Editing a nanobody against a HicA family toxin

Target, a HicA family addiction module toxin from Cysteiniphilum (possibly one domain of it): MITMPVSAKFVLNELLKNGWQLARVTGSHHILKKNDITIALPVHGSKDLKLGLLKDIEKKSKIKFKK

Starting nanobody: QVQLVESGGGLVQAGGSLRLSCAASGITDSLYYMGWYRQAPGKERELVAGILFKLDLTYYADSVKGRFTISRDNAKNTVYLQMNSLKPEDTAVYYCAALLYDSSEGLYWGQGTQVTVSS

A model of the two together, with the target as the first chain:
Amino acid sequence: MITMPVSAKFVLNELLKNGWQLARVTGSHHILKKNDITIALPVHGSKDLKLGLLKDIEKKSKIKFKK
Amino acid sequence: QVQLVESGGGLVQAGGSLRLSCAASGITDSLYYMGWYRQAPGKERELVAGILFKLDLTYYADSVKGRFTISRDNAKNTVYLQMNSLKPEDTAVYYCAALLYDSSEGLYWGQGTQVTVSS
Repeated sequence: MITMPVSAKFVLNELLKNGWQLARVTGSHHILKKNDITIALPVHGSKDLKLGLLKDIEKKSKIKFKK
Repeated sequence: QVQLVESGGGLVQAGGSLRLSCAASGITDSLYYMGWYRQAPGKERELVAGILFKLDLTYYADSVKGRFTISRDNAKNTVYLQMNSLKPEDTAVYYCAALLYDSSEGLYWGQGTQVTVSS
């Protein structure tokens, strides 16, 4: 499976689409909550997420981020 | 102390339009996010539309996309929700929420404004 680059802004938008609530912003860290799960998402303009962080977020959110 | 005041709600026939306003006071230079949420009787509050000012990112729920538009007046600390092609399913109390940059306070909420769409 080839992992395409995915921007933090795209992931943020997809999380909001999937019922995640933006609960707090501290520095670049956007804290999103759904049920009892918390995701911390660093957003720096249009920069892409590091692969390791993207995989962690995919695991917690149960969302596959493409395009 | 941040305060959010909603206005513009009311009764409208299906197919009609309403424009909601949310005026923020107290601390305006640190506003990062404002969003519109709605809660129908017996349902959980849901995010309808939001705007993240620094990121130039707007969000819309699928149920309102193409019909609702969130916007900001740069000269005012006010966010609007233009609601077109209203359906009875849009009937709810609409709440404005705001999130301040670098704050531990979480979301601030307005008191809500009723929108009722009759058939």

The site spans a helical face of the target (Lys9, Leu12, Asn13, Leu16, Lys17), a stretch of sheet (Leu22 to Thr26, and His30) and loop residues Gly27, Val43 and Gly45. At the start, the binder's CDR2 lies along the helix, while CDR1 and CDR3 meet the sheet. Numbering is sequential along each chain and follows no antibody scheme.

Every structure and outcome here is a computer prediction, and none is a laboratory measurement. Each candidate is made by editing the parent, the best binder so far, and is compared with it.

Candidate 1. The edits are F53L, L99N and L107G. In CDR3, Leu99 lies along target residues Leu22 to Val25 and Leu107 rests on target Gln21; Phe53 in CDR2 has no lasting contact. There is reason to expect that these edits make binding weaker. No reliable placement emerges, and the parent stays. Removing two leucines may cost nonpolar cover over the strand, though the effects cannot be separated.

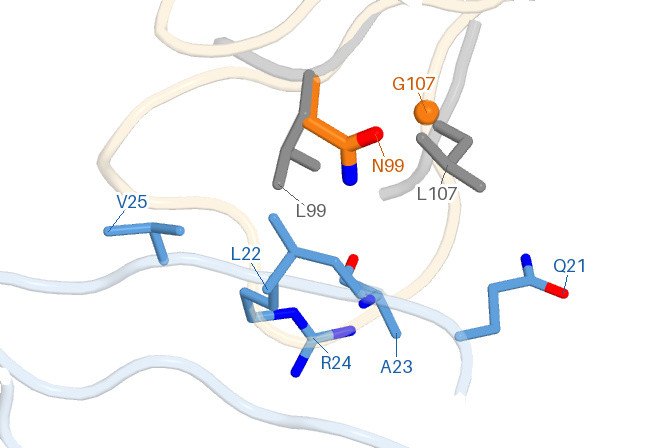
L99N and L107G, overlaid on the parent's pose beside target Gln21 to Val25, with old side chains gray, new ones orange and target residues blue. In every panel, a dashed line is a polar contact in that particular model; the text counts only contacts that most of the models share.

Candidate 2. D102T replaces a CDR3 aspartate that hydrogen-bonds backbone to backbone with target Val25 and also bonds to the backbone of target Gly27. Through this edit, predicted affinity falls. The binder has no dependable pose, and the edit is dropped. Threonine is branched and lacks the carboxylate, so it may both miss the Gly27 bond and disturb the backbone pairing.

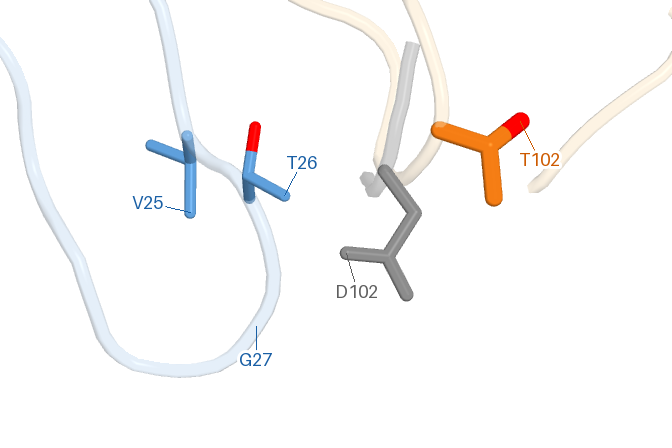
D102T beside target Val25, Thr26 and Gly27.

Candidate 3. L52W and L107Y replace a CDR2 leucine touching target Leu22 and the CDR3 leucine on target Gln21. With these edits, predicted affinity rises sharply. Trp52 reaches target Leu12, Leu16, Leu22 and His30, hydrogen-bonding to the histidine. Tyr107 lies against target Leu22 and bonds to its backbone. Binder Asp56 takes over a backbone bond to target Lys9 from Leu55, Asp102 gains a bond to target Thr26, and Leu57 leaves target Leu12. Both rings plausibly help by combining broad nonpolar surface with a polar group, but their shares are unknown. This becomes the parent.

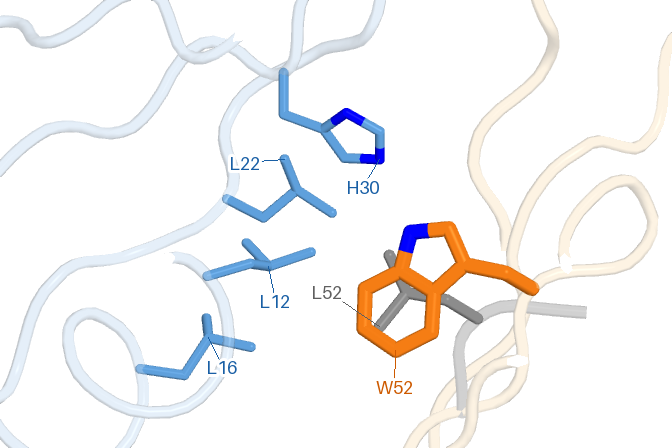
L52W among target Leu12, Leu16, Leu22 and His30.

Candidate 4. L57F and L99F enlarge two leucines, one against target Lys9 and the other along target Leu22 to Arg24. There is reason to expect that the pair makes binding much weaker. Phe57 adds target Asn13 and Phe99 adds target Val25, but binder Trp52 loses target His30 and Tyr33 loses target Leu22. The extra bulk appears to shift the binder at the expense of existing contacts. Neither edit is kept.

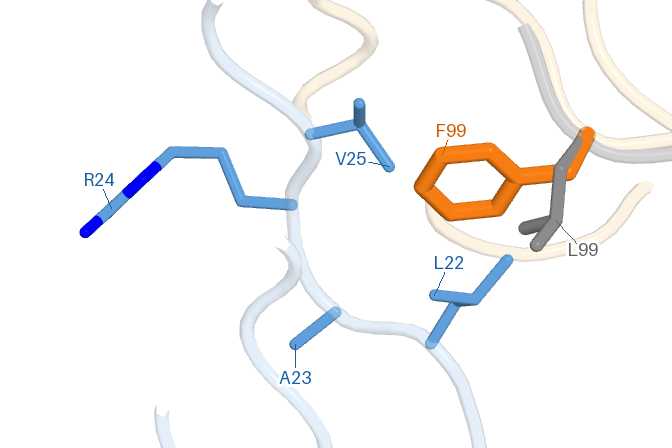
L99F beside target Leu22 to Val25, with the parent overlaid on the candidate's pose.

Candidate 5. Y101R replaces a CDR3 tyrosine that touches target Val25 and Gly27 and bonds to the Gly27 backbone. This edit raises predicted affinity. Arg101 keeps only the contact with Gly27, and binder Asp102 loses its bond to target Thr26. In CDR2, however, Leu57 regains target Leu12 and Thr58 forms a backbone bond to target Asn13. The local contacts do not explain the gain; a flexible side chain may let the binder settle better against the helix. This is the new parent.

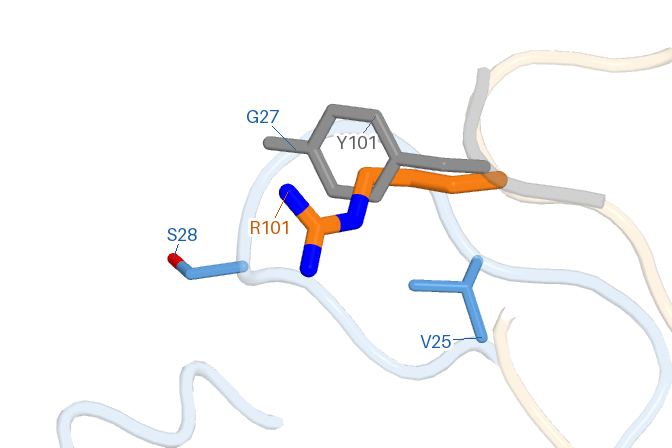
Y101R near target Val25, Gly27 and Ser28.

Candidate 6. The edits are Y32F, L55M and L99V. Tyr32 in CDR1 sits against target Val25 and His30 and hydrogen-bonds to the latter, Leu55 touches target Val43, and Leu99 touches target Leu22 and Arg24. With these edits, predicted affinity falls steeply. No convincing complex forms, and the parent stands. Each swap looks mild, but together they remove a hydroxyl and reshape two nonpolar contacts, any of which could matter.

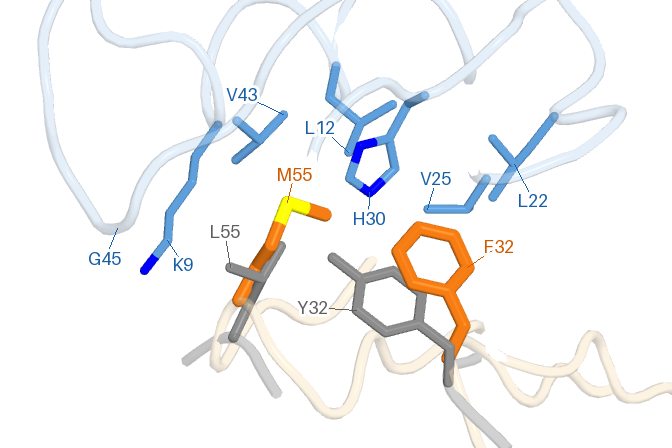
Y32F and L55M, overlaid on the parent's pose, with target residues including Val25, His30 and Val43.

Candidate 7. Y32R, D56G and S103W change the tyrosine at target Val25 and His30, the aspartate with a backbone bond to target Lys9, and a serine that grazes Val25. There is reason to expect far weaker binding. The binder cannot be placed with confidence, and the edits are discarded. A lost ring, a looser CDR2 and crowding in CDR3 are all possible causes.

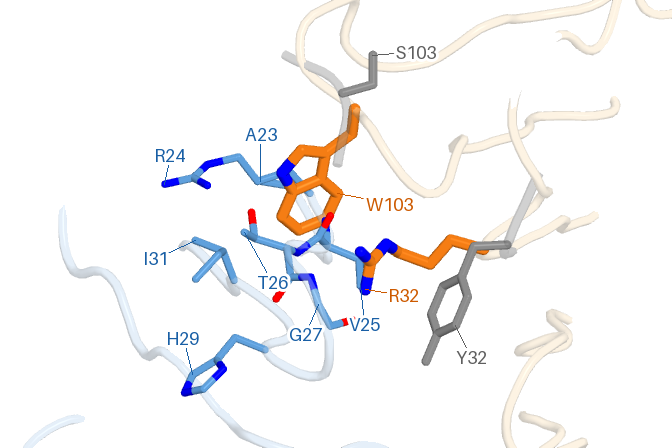
S103W and Y32R, overlaid on the parent's pose, near target Ala23 to Gly27, His29 and Ile31.

Candidate 8. L57V, T58Q and Y59H alter the CDR2 stretch along the target helix, where Leu57 meets Lys9 and Leu12, Thr58 bonds through backbone to Asn13, and Tyr59 covers Leu16 and Lys17. Through these edits, predicted affinity drops greatly. The pose is uncertain, and the parent remains. Valine and histidine are smaller than the residues they replace and may leave the helix's leucines poorly covered.

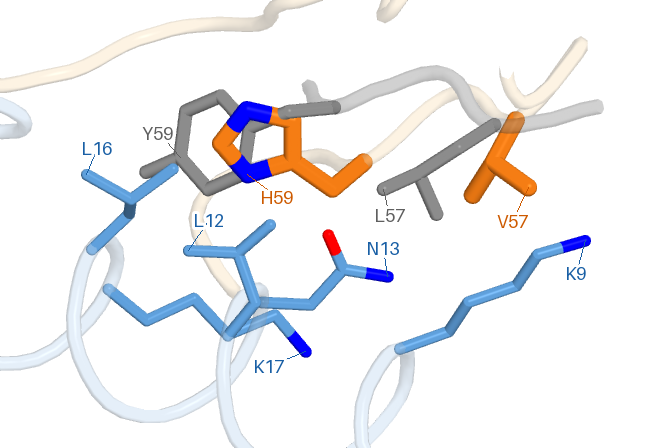
Y59H and L57V along target Lys9, Leu12, Asn13, Leu16 and Lys17.

Candidate 9. D56Q neutralizes the aspartate that has a backbone bond to target Lys9. With this edit, predicted affinity stays about where it was. Gln56 makes the same bond, while binder Trp52 lies less closely against target His30. A bond through backbone need not depend on side-chain charge, which probably explains the tolerance. The parent is unchanged.

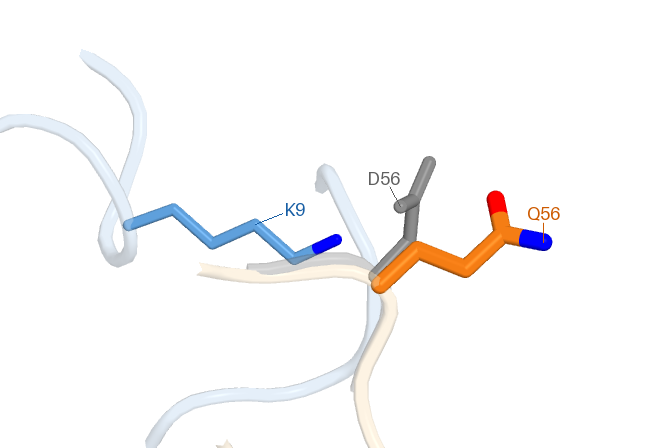
D56Q beside target Lys9.

Candidate 10. D102L and S103N replace the aspartate bonded to target Val25 and Gly27 and the serine brushing Val25. There is reason to expect that they weaken binding. Neither new residue holds a contact. Binder Tyr107 picks up target Ala23, but Leu57 and Thr58 lose target Leu12 and Asn13. Leucine's side chain cannot hydrogen-bond, so the likely cause is release of the CDR3 anchor. Both edits are dropped.

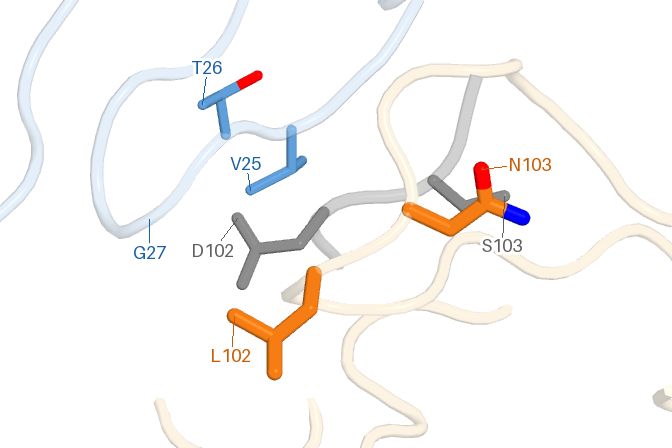
D102L and S103N beside target Val25, Thr26 and Gly27.

Candidate 11. The edits are W52L, D56R and L57I. Trp52 spans target Leu12, Leu16, Leu22 and His30, Asp56 bonds to target Lys9, and Leu57 touches Lys9 and Leu12. Through these edits, predicted affinity holds roughly steady. Leu52 keeps only Leu16 and Leu22, whereas Ile57 retains its predecessor's contacts and adds target Asn13. Arg56 makes no lasting contact, and the Lys9 bond passes to binder Leu55. Binder Thr58 loses its bond to Asn13, and Tyr59 leaves target Lys17. Tryptophan is thus dispensable in this combination, perhaps because the other edits compensate. The parent stays.

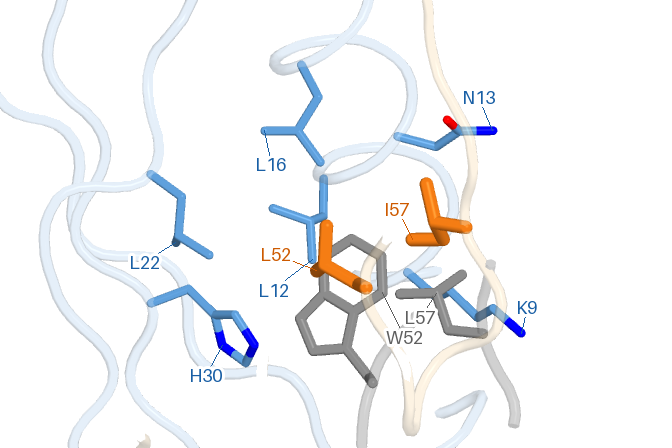
W52L and L57I among target Lys9, Leu12, Asn13, Leu16, Leu22 and His30.

Candidate 12. Y32I and D56F put nonpolar side chains in place of the tyrosine at target Val25 and His30 and the aspartate at target Lys9. With these edits, predicted affinity falls. Ile32 keeps Val25 but loses His30, and Phe56 only skims Lys9, whose bond moves to binder Leu55. Binder Leu57 leaves target Leu12, and framework Lys65 approaches the like-charged target Lys17. Losing the ring and hydroxyl at His30 probably contributes. The edits are not kept.

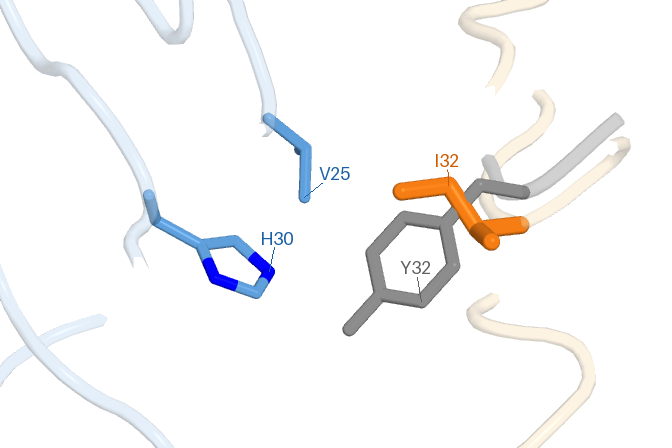
Y32I beside target Val25 and His30.

Candidate 13. Y59D replaces the tyrosine covering target Leu16 and Lys17. There is reason to expect that it makes binding much weaker. No trustworthy pose results, and the parent stands. Although aspartate could in principle pair with the lysine, this spot seems to need a broad surface against the leucine and the lysine's hydrocarbon stem.

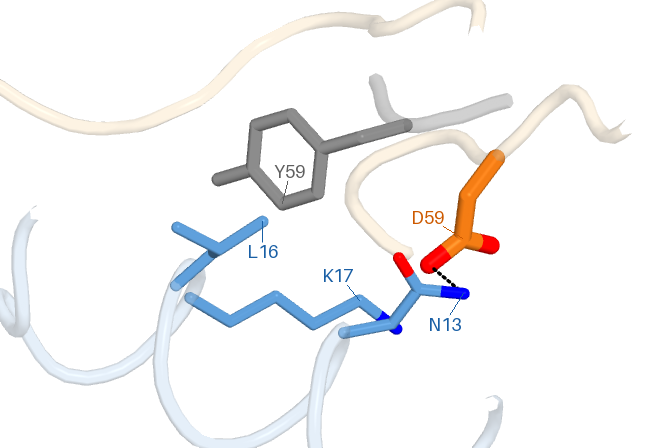
Y59D beside target Asn13, Leu16 and Lys17.

Candidate 14. S30N, D56Q and E105A change two residues without lasting target contacts, Ser30 in CDR1 and Glu105 in CDR3, along with the aspartate bonded to target Lys9. Through these edits, predicted affinity rises. Asn30 and Ala105 also stay clear of the target, Gln56 keeps the backbone bond, and binder Trp52 eases off target His30 while still hydrogen-bonding to it. Because D56Q alone is neutral, the gain presumably involves one or both of the other edits, though the contacts do not show how. All three carry forward into the new parent.

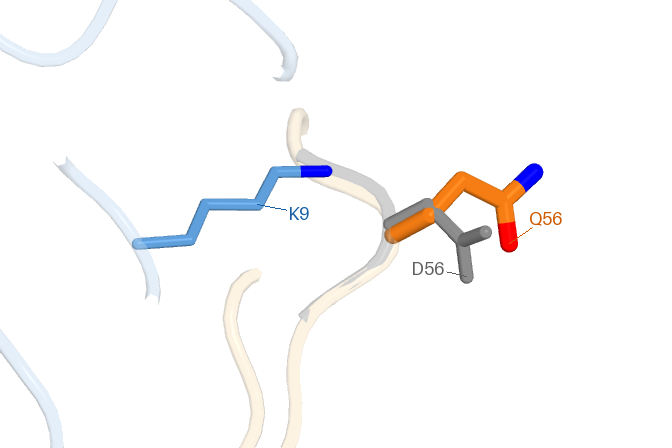
D56Q next to target Lys9.

Candidate 15. Y32D and R101D replace the tyrosine at target Val25 and His30 and the arginine now lying against target Val25 and Gly27. With these edits, predicted affinity falls a long way. Asp32 hardly reaches Val25 and loses His30, while Asp101 bonds to the Gly27 backbone. Binder Trp52 closes on His30, but Gln56, Leu57 and Thr58 lose their links to target Lys9, Leu12 and Asn13, respectively. Short, charged side chains probably cover Val25 poorly, and the disturbance seems to reach the helix. The parent is retained.

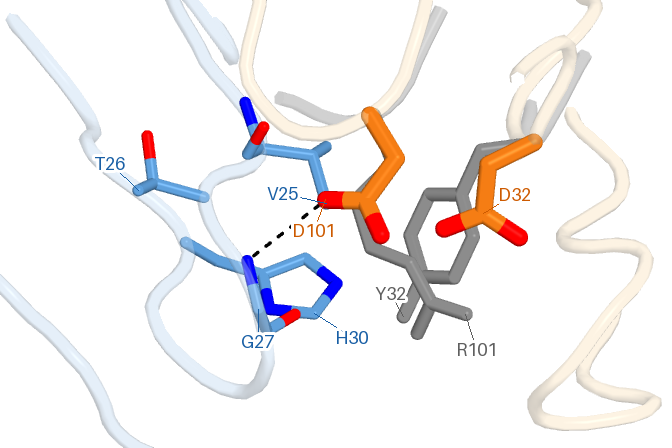
R101D and Y32D around target Val25, Thr26, Gly27 and His30.

Candidate 16. The edits are Y33R, Y59R and L99A. Tyr33 in CDR1 touches target Leu22, Tyr59 lies on target Asn13, Leu16 and Lys17, and Leu99 meets target Leu22 and Arg24. There is reason to expect much weaker binding. The model finds no settled arrangement, and the edits are dropped. They likely strip cover from Leu22 and bring positive charge near Lys17, but no single edit can be blamed.

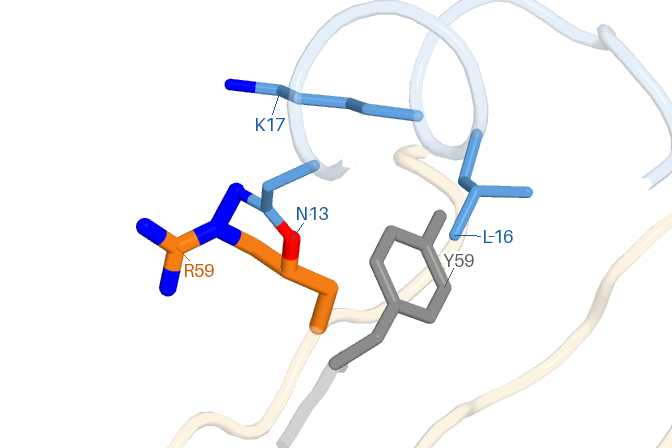
Y59R beside target Asn13, Leu16 and Lys17.

Candidate 17. W52Y exchanges the tryptophan that touches target Leu12, Leu16 and Leu22 and bonds to target His30. This edit lowers predicted affinity greatly. Tyr52 keeps Leu16 and Leu22 but loses Leu12 and the His30 bond. Binder Tyr33, Gln56 and Leu57 also lose target Leu22, Lys9 and Leu12, respectively, while Arg101 gains a bond to the target Gly27 backbone. Since leucine is tolerated here in candidate 11, the lost His30 bond is unlikely to be the whole story; tyrosine's shape or hydroxyl may suit this nonpolar patch badly. The parent stays.

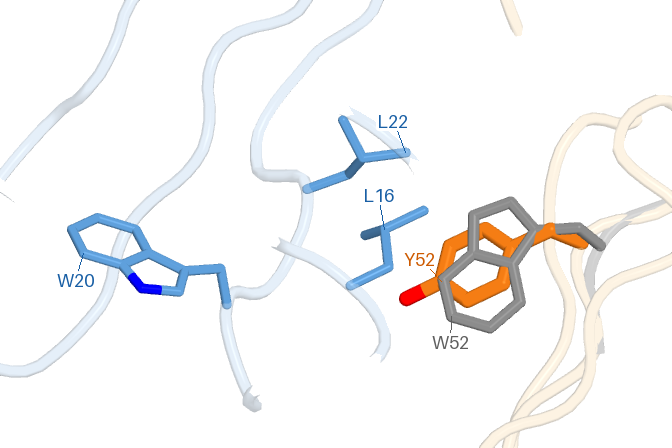
W52Y near target Leu16, Trp20 and Leu22, with the parent overlaid on the candidate's pose.

Candidate 18. L57Y and D102T replace the leucine on target Lys9 and Leu12 and the aspartate bonded to target Val25 and Gly27. With these edits, predicted affinity falls steeply. Tyr57 keeps Leu12 and bonds to target Asn13, but Thr102 only brushes Val25. Binder Thr58 loses its Asn13 bond, the Lys9 bond shifts from Gln56 to Leu55, and Arg101 trades Val25 for a bond to Gly27. D102T is already unfavorable alone in candidate 2, so it probably accounts for part of the loss. Neither edit is kept.

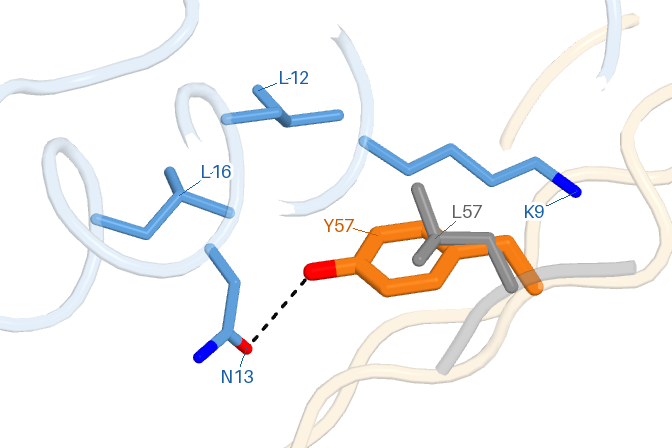
L57Y beside target Lys9, Leu12, Asn13 and Leu16.

Candidate 19. Y33D replaces the CDR1 tyrosine resting against target Leu22. There is reason to expect that it makes binding far weaker. The binder has no well-defined position, and the edit is discarded. A short carboxylate is presumably a poor substitute for a ring beside a leucine.

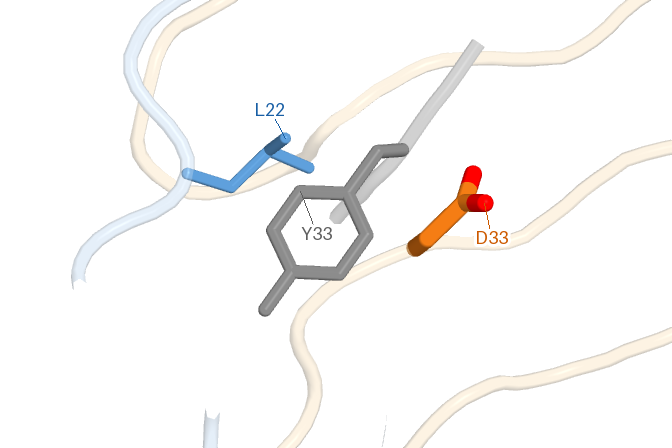
Y33D beside target Leu22.

The best design overall is candidate 14, which carries S30N, L52W, D56Q, Y101R, E105A and L107Y: QVQLVESGGGLVQAGGSLRLSCAASGITDNLYYMGWYRQAPGKERELVAGIWFKLQLTYYADSVKGRFTISRDNAKNTVYLQMNSLKPEDTAVYYCAALLRDSSAGYYWGQGTQVTVSS

Its interface is modelled with confidence, and it is predicted to bind far better than the starting nanobody. The model also shows a salt bridge from framework Asp62 to target Lys17.

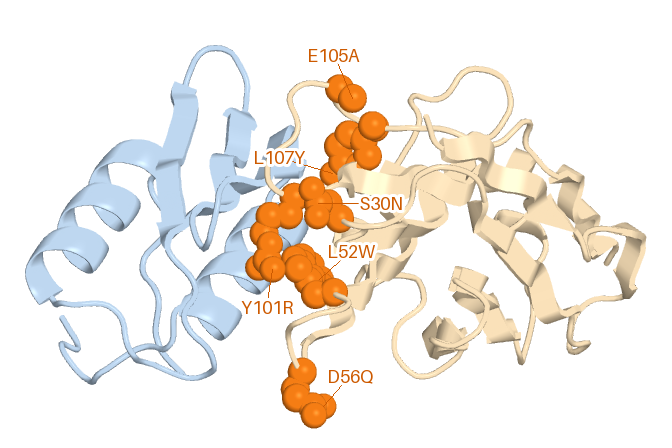
The whole final complex, with the target pale blue, the binder pale orange and side chains that differ from the start as orange spheres.

The predictions favor a binder that covers the nonpolar patch of target Leu12, Leu16 and Leu22 and secures its edges with hydrogen bonds. The largest gain comes from binder Trp52 and Tyr107 together, one spanning that patch and bonding to target His30, the other meeting both the side chain and backbone of Leu22. Binder Tyr33 and Tyr59 supply broad rings against target Leu22 and Leu16, and Tyr32 supplies a ring and hydroxyl at target Val25 and His30.

In CDR3, the predictions favor Asp102 to anchor the target backbone at Val25 and Gly27, and arginine over tyrosine at 101. Medium-sized aliphatic side chains appear to suit binder positions 57 and 99, although neither is tested alone. Position 56 is more forgiving, accepting aspartate or glutamine with its backbone bond to target Lys9 intact.

The clearest things to avoid are aspartate at binder position 33 or 59, tyrosine at 52 and threonine at 102. Every candidate that replaces Tyr32 or Leu99, or puts a ring at 57, also fares worse, though always alongside other edits. Although the target is rich in lysine, the predictions favor well-fitted nonpolar surface and preserved backbone bonds over added negative charge.